The binder covers one face of the N-terminal helix of a type-4 uracil-DNA glycosylase from an Actinomycetes bacterium. That face runs from small polar residues at the helix's start into a hydrophobic stretch flanked by glutamates, and the binder, an 85-residue miniprotein, lays a β-sheet across it. Nothing here is measured in the lab: the structures are predicted, and each effect is called from the computed quality of the interface.

Target sequence: MSNSRGIAELEVIRMEAQGCQRCELAESRGHVVFGEGRADANVFFIGEAPGRLEDEQGLPFVGRSGVLLRSLLADAGVAEEEVFITSVIKCRPPDNRDPKRDEISACSGWLEAQVQLIAPLLICTLGNFALRLVRGDRAGISSVHGVPEEREVFGHAALVLPLFHPAAALRSTQTRSLLRDDIAQIPALLREAERQRSASPSA

Starting binder: RREYLEMRTKNIEINLVVRKDIFVIVVQLPNGSDLVVAFSREELDEAERELEREIEEADISEEEREEALALLKEFFEEVRRRFLR

In the starting model, the binder's V17, I22, V24 and V26, on strands 2 and 3, cover the target from S4 to E16, including I7, A8, V12 and M15. At one end the binder's E13 and N15 hydrogen-bond to the target's S4, and at the other its R19 forms a salt bridge with the target's E16. Each trial makes one or more swaps in the incumbent, the best design so far.

## Trial 1: V17L, D34H, V36L

Predicted binding after V17L, D34H and V36L is worse than the incumbent's. L17, on strand 2, covers the same target residues as the valine: A8, E9 and V12. On strand 4, H34 keeps the aspartate's contact with the target's I7, and L36 rests against the target's E11, which V36 only grazes. Elsewhere, the binder's E13 loses its hydrogen bond to the target's S2, and its N15 leaves the target's R5. Larger side chains may be nudging the sheet away from the start of the helix, but no one swap can be blamed.

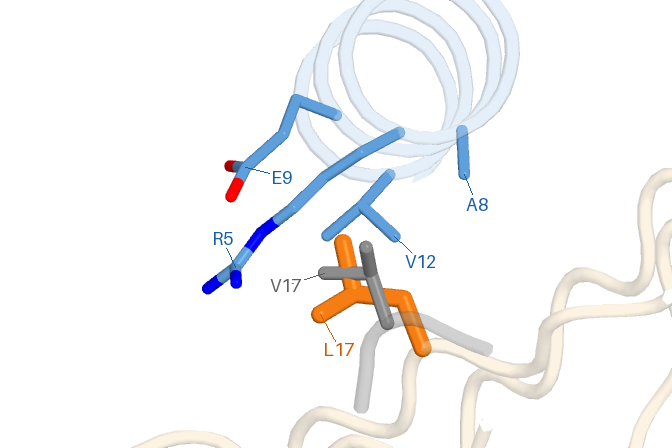
V17L beside the target's R5, A8, E9 and V12, with the old side chain gray, the new one orange and target residues blue. Each close-up shows one of several predicted models, with close polar atoms joined by dashes; a bond that most other predictions lack is treated as absent in the text.

## Trial 2: I22F, Q28H

The binder bearing I22F and Q28H is predicted to engage the target far less tightly than the incumbent does. The variant cannot be placed with confidence, so only the old contacts can guide us. Both sites are on strand 3, where I22 sits against the target's V12, M15 and E16, while Q28 just brushes its N3 and S4. I suspect the rigid phenyl ring fits poorly where isoleucine nestles, though the histidine may contribute.

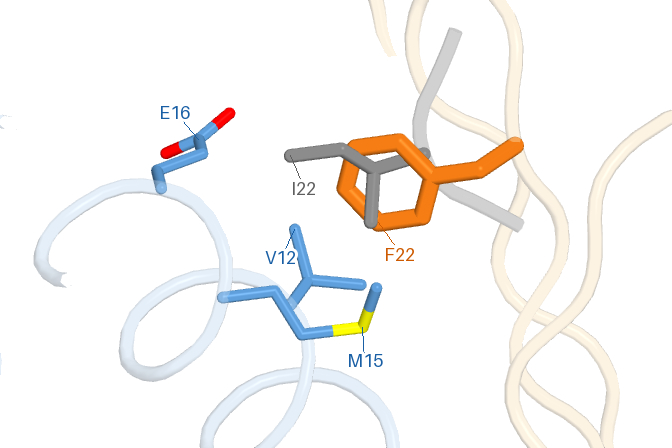
I22F with the target's V12, M15 and E16.

## Trial 3: R19Y, V26H, D34Q

Introducing R19Y, V26H and D34Q decreases the predicted affinity. At the end of strand 2, tyrosine still touches the target's E16 but gives up arginine's salt bridge and its contact with V12. H26 gains hydrogen bonds to the target's S4 yet loses valine's contact with A8, and Q34 only skims the target's I7 and R38. The binder's E13 also lets go of the target's S2 and S4. The new hydrogen bonds apparently do not repay all that is lost.

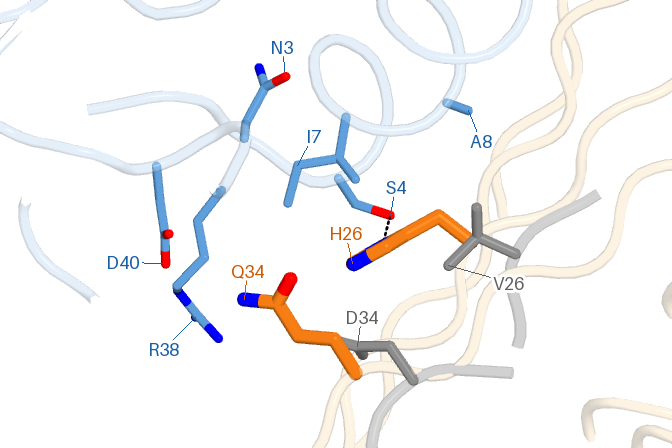
V26H and D34Q among the target's N3, S4, I7, A8, R38 and D40.

## Trial 4: V17Y, V26F

With V17Y and V26F, the binder is expected to grip the target far worse. No reliable arrangement of the complex emerges. In the incumbent, both valines touch the target's A8, from neighboring strands. An alanine lets the sheet come very close to the helix, so aromatic rings here probably have nowhere to go without forcing the two apart.

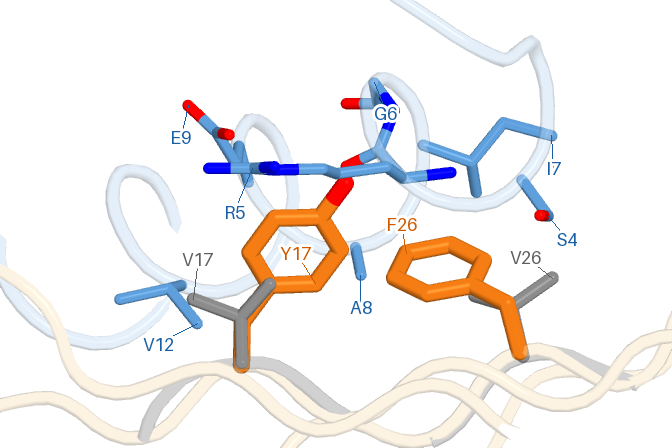
V17Y and V26F laid onto the earlier design's pose, along the target's S4 to E9 and V12.

## Trial 5: K10E, R19K

Judged against the incumbent, K10E with R19K confers improved predicted binding. Position 10 lies in a binder loop and has no lasting contact with the target as either residue. K19 does what the arginine does, lying against the target's V12 and E16 and pairing with the E16 carboxylate. The contacts do not explain the gain, and neither swap can take the credit alone. Both are carried forward in the new incumbent.

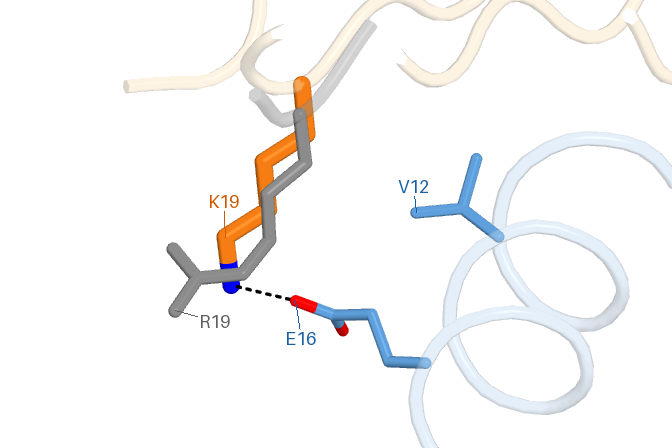
R19K beside the target's V12 and E16.

## Trial 6: Q28E

It seems that Q28E, placed in the incumbent, is inconsequential for predicted binding. The glutamine lightly touches the target's N3 and S4, and the glutamate does the same while also brushing S2. At this exposed edge, a new charge presumably stays solvated and finds no strong partner. The incumbent keeps Q28.

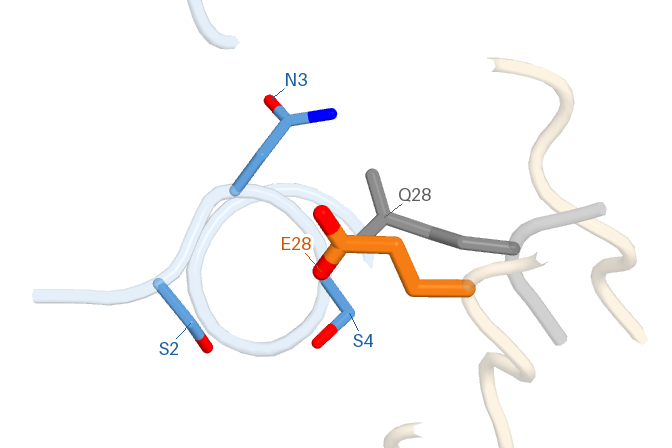
Q28E near the target's S2, N3 and S4.

## Trial 7: V24H, D34L

Modelled binding after V24H and D34L is far worse than the incumbent's. V24, in the middle of strand 3, touches the target's A8, E11 and V12, whereas histidine retains only V12. L34 adds the target's E11 to the existing contact with I7, and the whole binder shifts. Its N15, Q28 and V36 pick up the target's A8, I7 and M15, respectively, but R2 and Y4 lose the target's E9, and N15 loses R5. A polar ring in the hydrophobic center is the likelier cause, although the leucine is not tested separately.

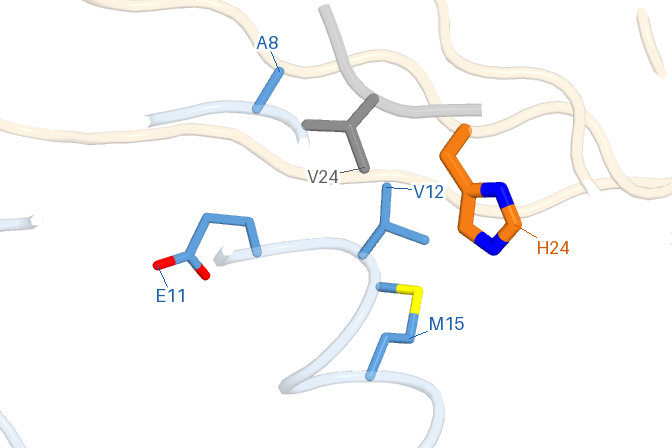
V24H facing the target's A8, E11, V12 and M15.

## Trial 8: R2T

The binder bearing R2T is predicted to engage the target more tightly than the incumbent does. In the incumbent, R2 reaches from the binder's N-terminal loop to form a salt bridge with the target's E9. Threonine makes no persistent contact, but the binder's Y4, on strand 1, now hydrogen-bonds to that glutamate. Perhaps removing the long, flexible arginine frees E9 for a better-anchored partner. R2T joins the incumbent.

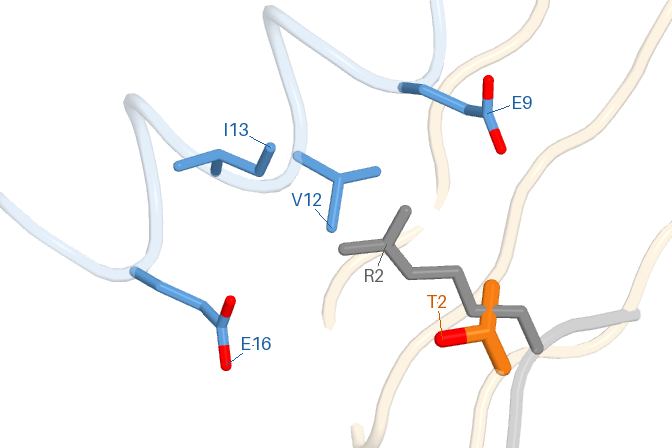
R2T with the target's E9, V12, I13 and E16.

## Trial 9: V17R

Introducing V17R sharply decreases the computed affinity. The prediction no longer settles on a binding position. Arginine might look like a partner for the target's E9, but the valine it replaces also covers A8 and V12. A long, charged side chain is probably too hard to fit and solvate there. This time the loss belongs to position 17 alone.

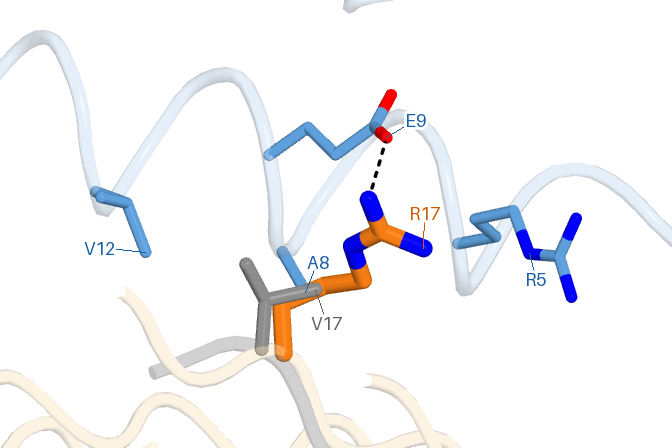
V17R beside the target's R5, A8, E9 and V12.

## Trial 10: Q28E

With Q28E, now in the background carrying T2, the binder's predicted grip is about the same. Here the glutamine rests on the target's S4, while the glutamate only skirts N3 and S4. Loosening that contact has no evident cost, which again suggests a peripheral position. The swap is not kept.

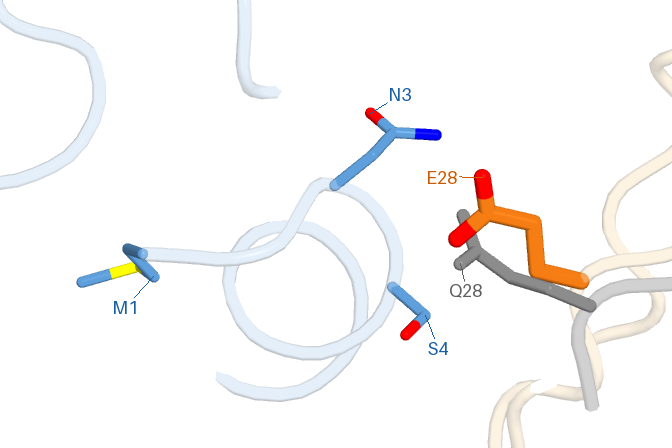
Q28E near the target's M1, N3 and S4.

## Trial 11: N15L, V17A, V36E

Against the incumbent, N15L, V17A and V36E together confer greatly diminished predicted binding. L15 still lies against the target's S4 and R5 but cannot make asparagine's hydrogen bond to S4. The binder's E13 loses its bond to that serine too, although Q28 gains one. A17 hardly reaches the target's A8 and V12, and E36 puts a negative charge against the target's E11. Lost hydrogen bonding, looser packing and repulsion could all contribute.

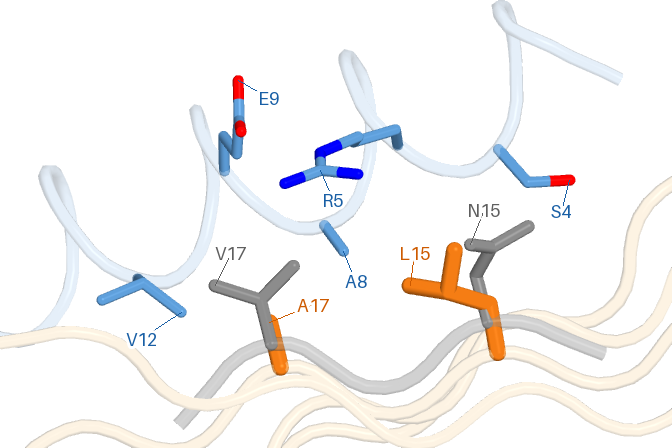
N15L and V17A with the target's S4, R5, A8, E9 and V12.

## Trial 12: V17A, K19R, V26S

The combination of V17A, K19R and V26S appears unfavorable to binding in the prediction. This time A17 keeps valine's partners on the target, A8, E9 and V12. R19 preserves the salt bridge to the target's E16, and the binder's K20 adds another. S26 hydrogen-bonds to the target's S4 and keeps I7 but loses A8, while the binder's E13 touches S4 without bonding to it. Shrinking both valines plausibly leaves the hydrophobic center underfilled, though the return to arginine may also matter.

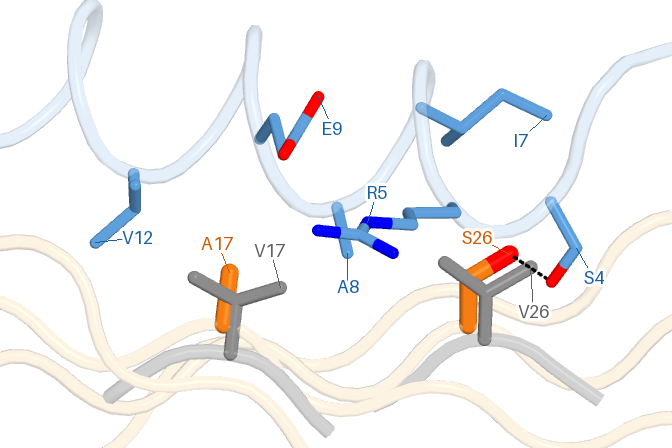
V17A and V26S facing the target's S4, R5, I7, A8, E9 and V12.

## Trial 13: N15R, V24L, V26L

Predicted binding after N15R, V24L and V26L is far worse than the incumbent's. There is no trustworthy model of this complex. Leucine keeps the hydrophobic character of the valines around the target's A8, but it is longer and less suited to a β-strand. Arginine, meanwhile, replaces an asparagine that bonds to the target's S4 and touches its positively charged R5. Crowding, repulsion or both could be responsible.

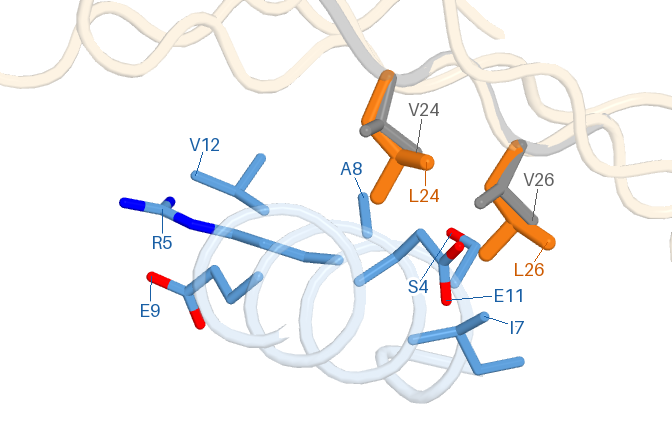
V24L and V26L laid onto the earlier design's pose, with the target's S4, R5, I7, A8, E9, E11 and V12.

## Trial 14: N15H, Q28A, L51A

The binder bearing N15H, Q28A and L51A is expected to engage the target about as tightly as the incumbent does. H15 stays against the target's S4, leaves R5 and hydrogen-bonds to S2 instead of S4. A28 only grazes the target's S4, and the binder's E13 loses its bond there. Position 51, in the binder's first helix, has no regular target contact before or after. The polar network at this end seems able to rearrange without much cost. None of these swaps is kept.

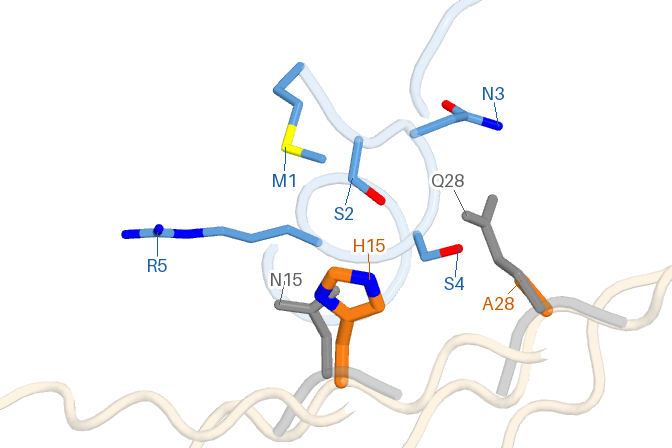
N15H and Q28A beside the target's M1, S2, N3, S4 and R5.

## Trial 15: F23Y

Introducing F23Y leaves the predicted affinity essentially unchanged. Position 23 lies between the binder's I22 and V24, but side chains alternate along a strand, so it should point away from the target. Neither ring makes a consistent contact with the target, and the incumbent keeps phenylalanine.

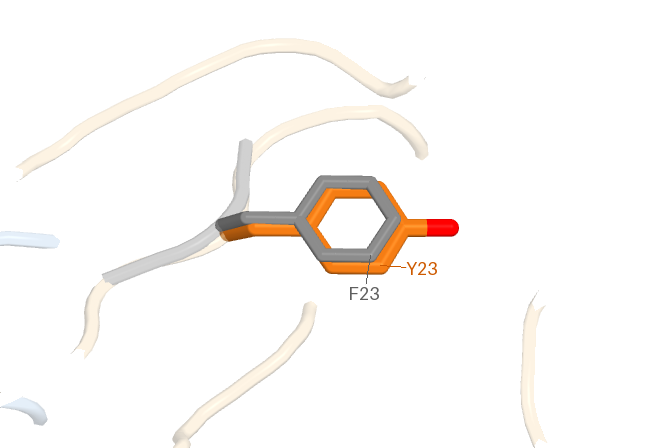
F23Y, with no target residue close enough to be drawn.

## Trial 16: Y4R, D34N, V36L

With Y4R, D34N and V36L, the binder is predicted to grip the target better. R4 replaces tyrosine's packing and hydrogen bond with a salt bridge to the target's E9, despite coming close to the target's like-charged R5. N34 keeps the contact with the target's I7 while shedding a negative charge. L36 reaches the target's E11, where valine only brushes I7, and the binder's N15 gains a hydrogen bond to the target's S2. Better charge matching is a reasonable explanation, but the swaps are not separated, and V36L also appears in the losing variant of trial 1. All three are kept.

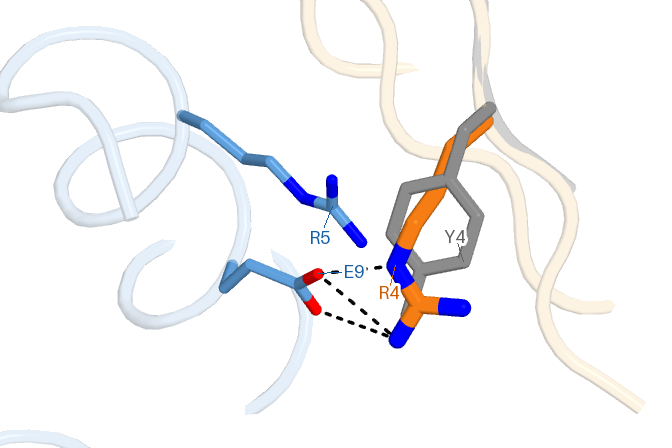
Y4R beside the target's R5 and E9.

## The best design

This incumbent is the best overall, with a confidently modelled interface and far better predicted binding than the start. It carries R2T, Y4R, K10E, R19K, D34N and V36L.

Final binder: RTERLEMRTENIEINLVVKKDIFVIVVQLPNGSNLLVAFSREELDEAERELEREIEEADISEEEREEALALLKEFFEEVRRRFLR

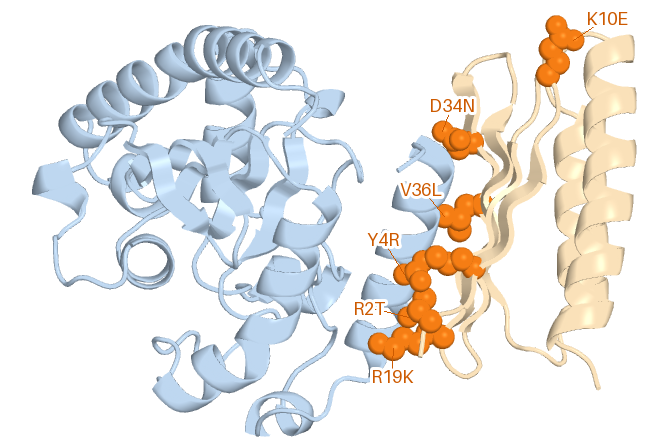
The final complex, target pale blue and binder pale orange, with side chains that differ from the start shown as orange spheres.

## What this target wants

The predictions favor compact, β-branched hydrophobic residues at the center: the binder's V17, V24 and V26 around the target's A8, and I22 against its V12 and M15. Every variant that changes one of these fares worse, whether the replacement is larger, smaller or polar, although only V17R is tested alone.

Around that center, the models favor positive side chains facing the target's glutamates, with R4 at E9 and K19 at E16, and hydrogen-bonding residues at binder positions 13 and 15 facing the target's S2 and S4. On strand 4, the best design has uncharged N34 and L36 against the target's I7 and E11. Binder position 28 is forgiving, and position 2 does better as threonine than as arginine, so not every salt bridge is worth keeping.

The predictions argue against rings or long side chains in the center and against trading its packing for hydrogen bonds. More tentatively, they disfavor an acidic residue opposite the target's E11.